Reshaping a minibinder against an AraC-like ligand binding domain

The binder covers a largely hydrophobic surface on an AraC-like ligand binding domain protein from Burkholderia oklahomensis. One target helix contributes F97, L101 and I105, another contributes L125, L129 and L135, and nearby strands and loops add more nonpolar side chains. The charged E104, R116 and R128 lie among them.

Target sequence: MRAEYPREHVRYWRTPLLPDADFVTATYRDHAFAPHWHDAYTIPVIEAGAERYTCRGGAYVADTGSIPVINPGEIHTGSRAAEDGWRYRVSYVPVDFIHALADEIAGTPQPAPWFRLDVIHDADLAARLVVAHRLMEASGTTALRAAADRADHARLGADLAPAGGGASASRVAGGPPWGAIPPHGWLSG

The starting minibinder has 65 residues and meets this surface with two helices: MSEEQKRKVLRFFFKLLKHPYLKNNSDNDDLRDKFREIQRELDEVWEEILEVAREVFEEEERRRR

Here is the predicted structure of the unmutated complex.
């Protein structure tokens, strides 16, 4: 009778600390993500359980303490890989933010970074990322549906890059150019 | 959190994301030294971040009880 799993929940939130990013704190079990994509870097950290996902023709499992980075425009799915589901924290990080760190490391302008599709297994890094995410959440406010939950972008297959990917409030509805890292254009808070 | 603490948290998040970037691009010997430097920098700031976290998370726990 009593094998009750943790209740599913999701909180979409934003923070003044990084107003162009979107953040998610969630526990899932029966929910499954249809193929979709985002116009930001997707940086999840798995706090408990495991998630199975597909991306660019491959299939992967991200278990507790892992960080399955997904690039802007990459079509991916998601469902449980552990019986109890998974709990994670996601940062949808603007391209500008990731560009800035690449430029700083190199000391010269760099192309937009492209992460390989390997799941990063580093429990210490994951623990620190969880702390950072929680601290940002403490100053955050619950938001309307974030880009993270915009399923089905991949089904269109069309080039959805908006003409002006600037500070427009509608930038979330526009998709990035296929085969390229999108310019800037994340929701602002 | 104070405004100074918030900036520390954002800088920490920025530094944290350099780690997977450098790991992803670690073919280069020049970047290996930068990877070690980032590790050291993360460790140095970590104590400050833990103190902020202790204050914030302890307050969260009190409110839940």
């Amino acid at each position: 009778m009593r094998a009750e799993y943790p209740r599913e929940h999701v909180r979409y939130w934003r923070t003044p600390l990084l107003p162009d990013a979107d953040f998610v704190t969630a526990t899932y079990r029966d929910h499954a993500f249809a193929p979709h994509w985002h116009d930001a870097y997707t940086i999840p950290v798995i706090e408990a359980g495991a998630e199975r996902y597909t991306c660019r023709g491959g299939a992967y499992v991200a278990d507790t303490g892992s960080i399955p980075v997904i690039n802007p425009g990459e079509i991916h799915t998601g469902s449980r890989a552990a019986e109890d589901g998974w709990r994670y924290r996601v940062s949808y990080v603007p391209v500008d933010f990731i560009h800035a760190l690449a430029d700083e490391i190199a000391g010269t302008p760099q192309p937009a970074p492209w992460f390989r599709l390997d799941v990063i297994h580093d429990a210490d890094l994951a623990a620190r990322l969880v702390v950072a995410h929680r601290l940002m959440e403490a100053s955050g406010t619950t938001a309307l549906r974030a880009a993270a939950d915009r399923a089905d972008h991949a089904r269109l297959g069309a080039d959805l890059a908006p003409a002006g990917g600037g500070a427009s409030a509608s930038r979330v509805a526009g998709g990035p150019p296929w085969g390229a890292i999108p310019p800037h254009g994340w929701l602002s808070g | 959190m104070s405004e100074e603490q918030k900036r520390k948290v954002l800088r920490f998040f920025f530094k944290l994301l350099k780690h997977p970037y450098l790991k992803n691009n670690s073919d280069n010997d020049d970047l290996r030294d930068k990877f070690r430097e980032i590790q050291r920098e993360l460790d140095e700031v970590w104590e400050e971040i833990l103190e902020v976290a202790r204050e914030v998370f302890e307050e969260e726990e009190r409110r839940r009880r």

All structures and effects described here are model predictions, and none has been tested experimentally. Each design makes replacements in the binder and is compared with the parent sequence, meaning the best one so far.

L22->G/V52->L, within the binding region, is predicted to strongly disfavor binding. Binder L22 in the first helix rests on target I105, a contact glycine cannot keep, while position 52 in the second helix touches target L135 as either valine or leucine. Lost packing and glycine's tendency to loosen helices are plausible causes, though the two replacements are not separated. The parent sequence stays.

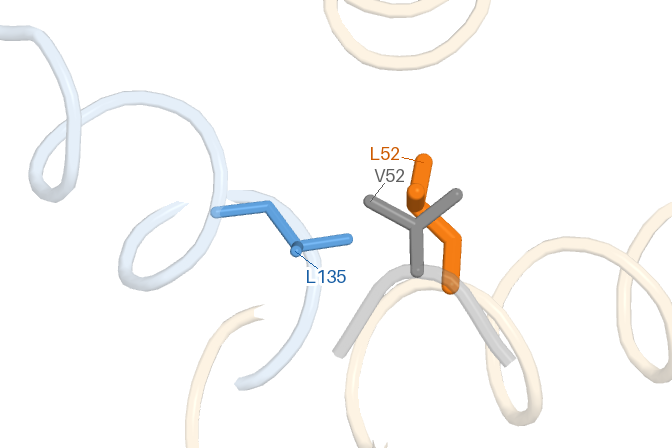
V52->L beside target L135, with the old side chain in gray, the new one in orange and target residues in blue. In every panel, a dashed line is a polar contact in that particular model; the text goes by what most predictions agree on, which may be fewer bonds.

The modelled interface for K23->I/N24->D is likely better than that of the parent sequence. Binder K23 only grazes target H121, whereas isoleucine settles among target I98, L101, A102, I105 and P113. Binder N24 hydrogen bonds to the backbone of target W114 and R116; aspartate keeps a backbone hydrogen bond to R116 and adds a salt bridge with it. Nonpolar burial and charge pairing could both contribute. The two replacements enter the parent sequence together.

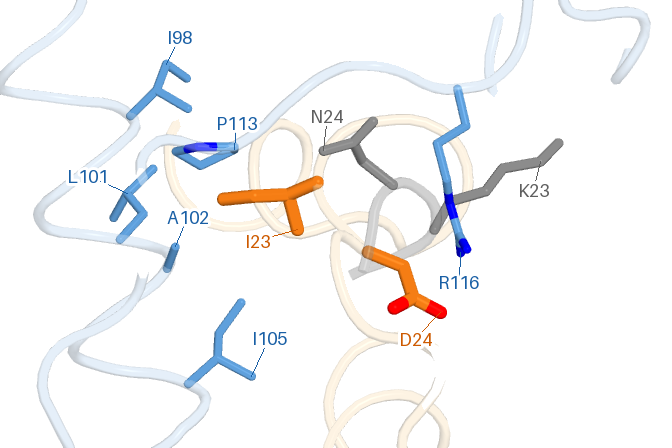
K23->I/N24->D with target I98, L101, A102, I105, P113 and R116, the old binder overlaid on the new pose.

I23->M/F35->K seems to diminish predicted affinity. Methionine holds none of the contacts that binder I23 makes in the nonpolar patch, and lysine in the second helix gives up the packing of binder F35 on target I105. Either loss could matter, and the pair is dropped.

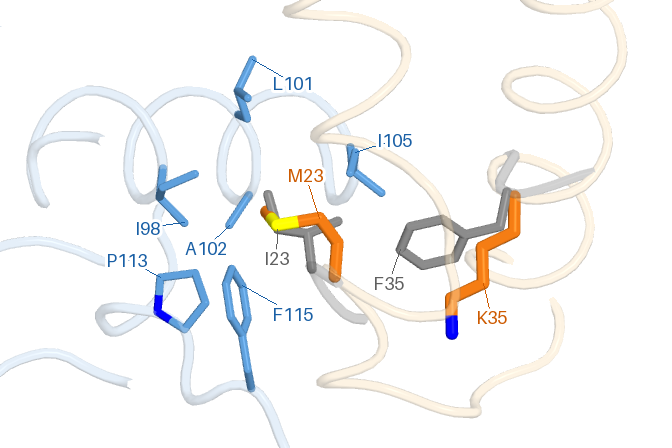
I23->M/F35->K near target I98, L101, A102, I105, P113 and F115.

Checked in silico, Y21->M looks like a wash. In the first helix, binder Y21 lies against target L117, I120, D122 and L125, and methionine retains L117 and I120. A flexible nonpolar chain apparently covers enough of this patch to stand in for the ring. With no gain, tyrosine stays.

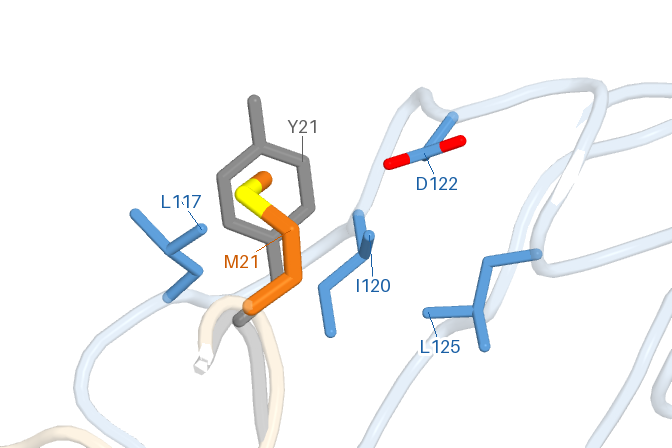
Y21->M with target L117, I120, D122 and L125.

F14->D/K18->Y, in the first helix, is expected to disfavor binding by a wide margin. Binder F14 packs on target L18 and F97, while aspartate leaves both and puts a negative charge against target L101. Tyrosine keeps the contacts of binder K18 with target L101 and I105 but cannot form its salt bridge to E104. A charge on a greasy surface and a broken ion pair may each be costly, and neither replacement is kept.

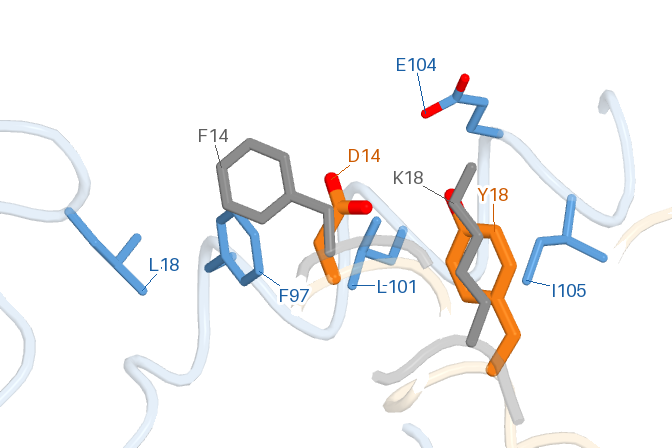
F14->D/K18->Y with target L18, F97, L101, E104 and I105.

For D27->R, the computed interface is probably on a par with that of the parent sequence. Binder D27, in the loop between the helices, forms a salt bridge with target R116, and arginine finds no lasting partner. The bridge appears dispensable, perhaps because binder D24 also pairs with R116. The parent sequence keeps D27.

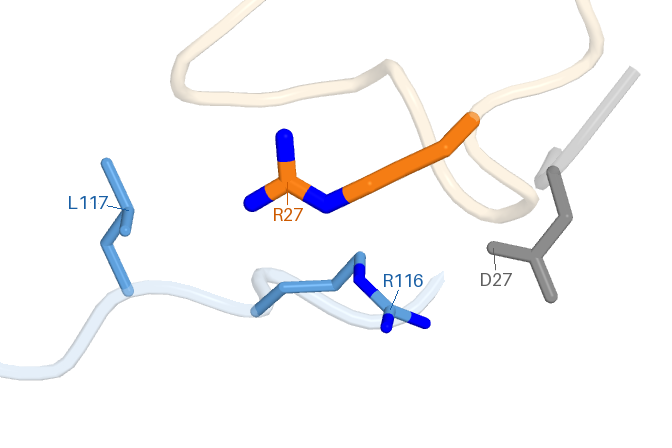
D27->R near target R116 and L117.

N25->Y seems to leave predicted affinity intact. Binder N25, at the end of the first helix, touches target P113 and hydrogen bonds to the backbone of W114. Tyrosine leans on target A102 and Q110 instead. The new packing may simply offset what is lost, and the replacement is not adopted.

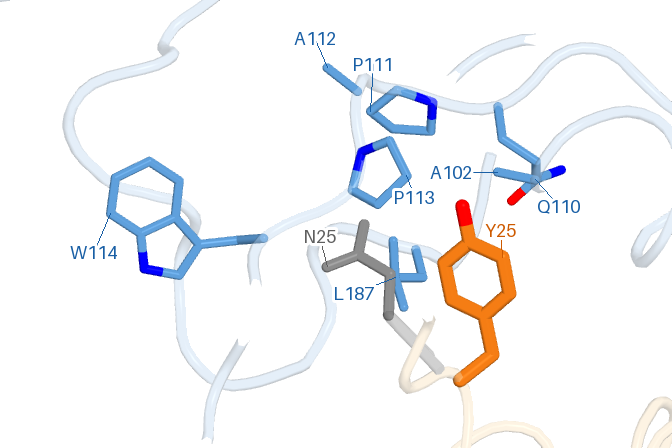
N25->Y with target A102, Q110, P113 and W114.

Modelled together, L22->I/F57->Y amounts to a draw. In the current parent sequence, binder L22 contacts target F115 and I120; isoleucine keeps F115 and trades I120 for L125. In the second helix, tyrosine retains the contact of binder F57 with target R134 but loses L135. Both replacements roughly preserve side-chain size, which may be why they are tolerated. Neither is carried forward.

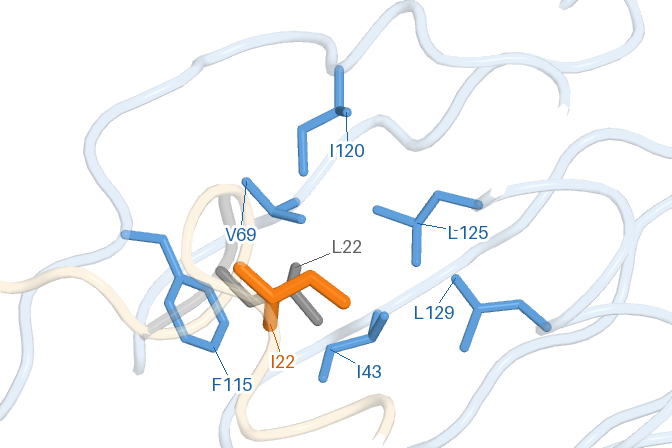
L22->I with target F115, I120 and L125.

L17->I/I23->K, within the binding region, is predicted to disfavor binding. Binder L17 reaches target V93, F97, I98 and L101, whereas isoleucine, which branches closer to the backbone, meets only target I43. Returning position 23 to lysine vacates the patch around target A102 and leaves just a brush with D122. This fits a need for nonpolar packing at these positions, without showing which matters more. The parent sequence stands.

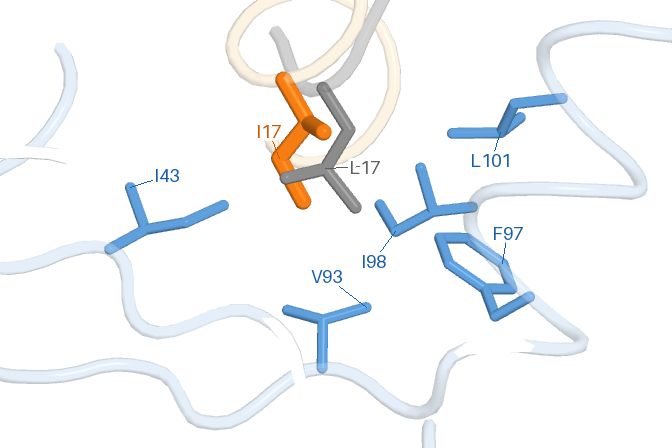
L17->I with target I43, V93, F97, I98 and L101.

The predicted interface for F12->L/L16->A is likely far worse than that of the parent sequence. In the first helix, binder F12 rests on target R128 and A132, and binder L16 on R128 and L129. The smaller leucine makes no stable contact, alanine only skims target L125, and the binder shifts on the surface. The original pair probably helps seat it against this target helix, and both residues are retained.

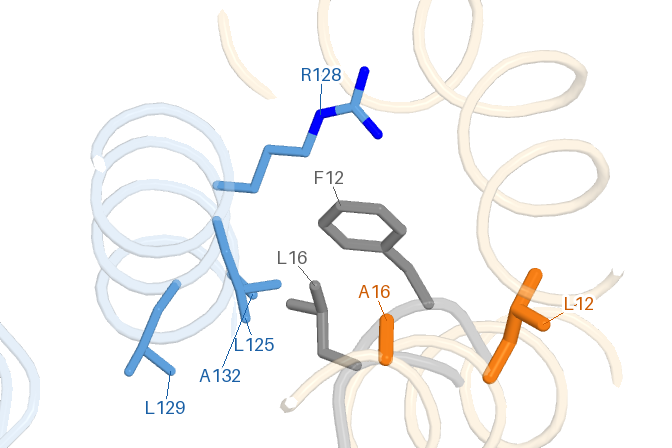
F12->L/L16->A with target L125, R128, L129 and A132.

F57->Q appears to preserve computed affinity. Glutamine gives up the packing of binder F57 on target R134 and L135, so these contacts seem to add little. Binder V52, A53 and V56 may already cover L135 well enough. The parent sequence keeps F57.

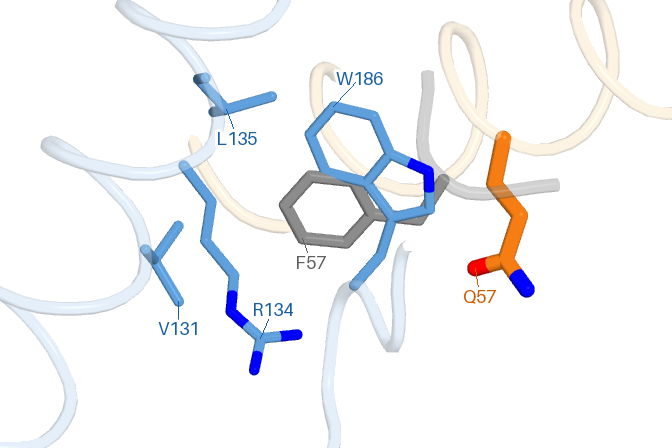
F57->Q near target V131, R134 and L135.

Assessed in silico, F14->L looks like an even trade. Leucine touches the same target residues as binder F14, namely L18 and F97. Alongside the earlier aspartate design, this suggests that the position suits a nonpolar side chain but needs no aromatic ring. The parent sequence is unchanged.

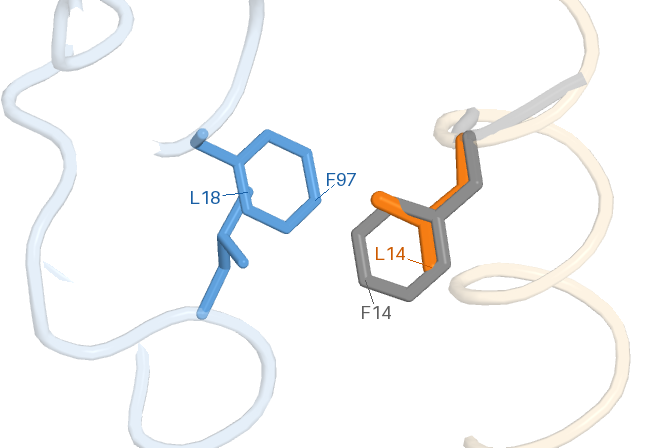
F14->L with target L18 and F97.

P20->I, in the first helix, is predicted to favor binding. Binder P20 has no consistent target contact, while isoleucine packs on target F115 and L125. Neighboring binder Y21 moves from target L117, I120 and D122 to A102 and I105. The gain plausibly comes from filling a nonpolar site, and removing proline may also let the helix rearrange. This design becomes the parent sequence.

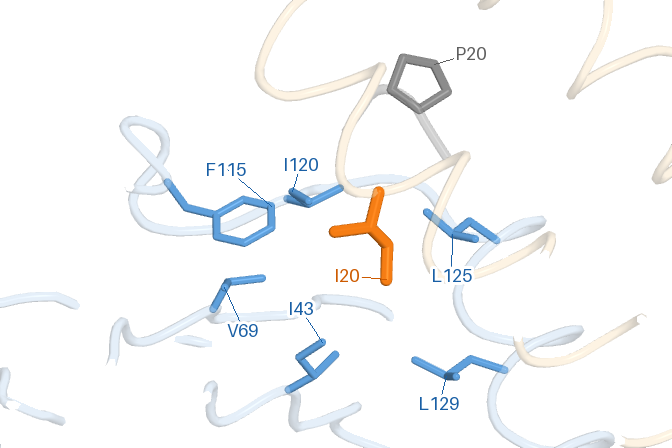
P20->I with target F115, I120, L125 and L129, the old binder overlaid on the new pose.

With R7->Q, the modelled interface is likely equal to that of the parent sequence. Binder R7, early in the first helix, has no persistent partner, and glutamine merely grazes target L17. The position seems peripheral, and arginine stays.

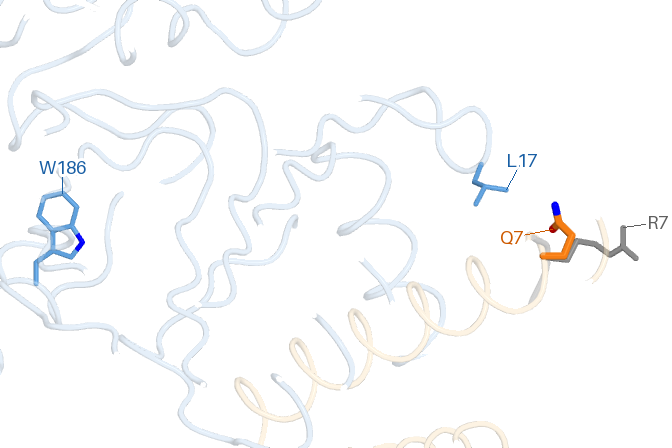
R7->Q near target L17 and W186.

L22->V seems to lower predicted affinity. Binder L22 now sits on target I105 again, and valine touches the same residue, so the contacts do not explain the decline. Valine's smaller size could contribute, which would fit the glycine and isoleucine designs as well. Leucine is retained.

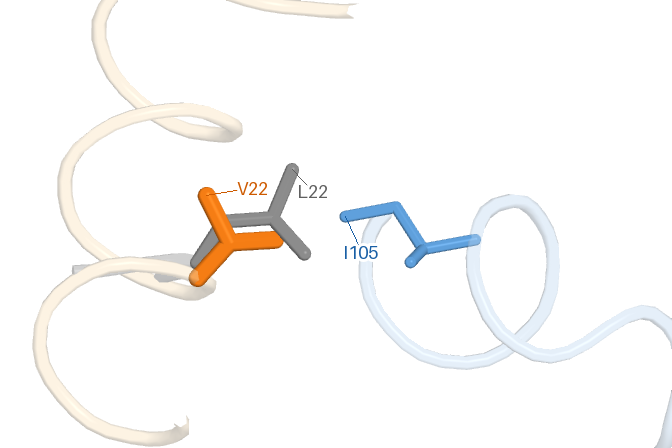
L22->V beside target I105.

The best design overall carries P20->I/K23->I/N24->D. It ranks above the starting binder, and its interface is predicted with confidence.

Final sequence: MSEEQKRKVLRFFFKLLKHIYLIDNSDNDDLRDKFREIQRELDEVWEEILEVAREVFEEEERRRR

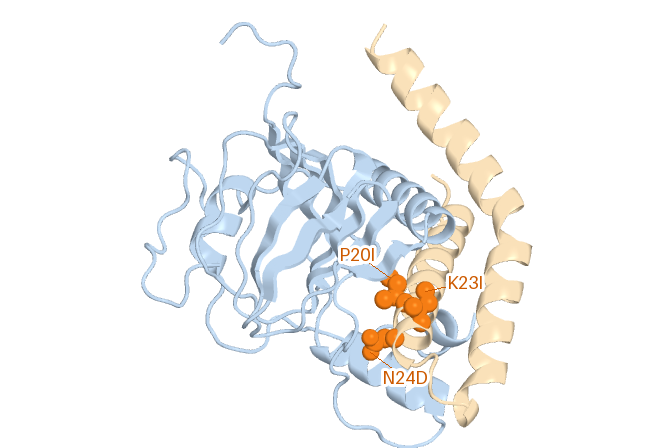
The final complex, with the target in pale blue, the binder in pale orange and the side chains that differ from the start as orange spheres.

Against this target, the predictions favor a first helix that presents a broad nonpolar face. Binder F12 and L16 cover target R128, L129 and A132, and binder L17 lies on V93 and L101. Binder F13, which is never replaced, reaches from target L18 to M136. The models prefer isoleucine to proline at position 20, against target F115 and L125, and leucine to valine at position 22, against I105. Positions 14 and 21 accept nonaromatic hydrophobic side chains. Isoleucine at 23 is favored together with aspartate at 24, although in the final model I23 has moved to target I120, so its exact partner is uncertain.

The favored design also pairs charges, with binder K18 at target E104, D24 at R116 and D43 at R128, though the individual worth of these pairs is not isolated. Positions 7, 25, 27 and 57 tolerate the replacements tried. The predictions argue against shrinking the side chains at 12 and 16 together or at 22, and, on the evidence of paired replacements, against putting charges on the nonpolar patches met by positions 14, 23 and 35.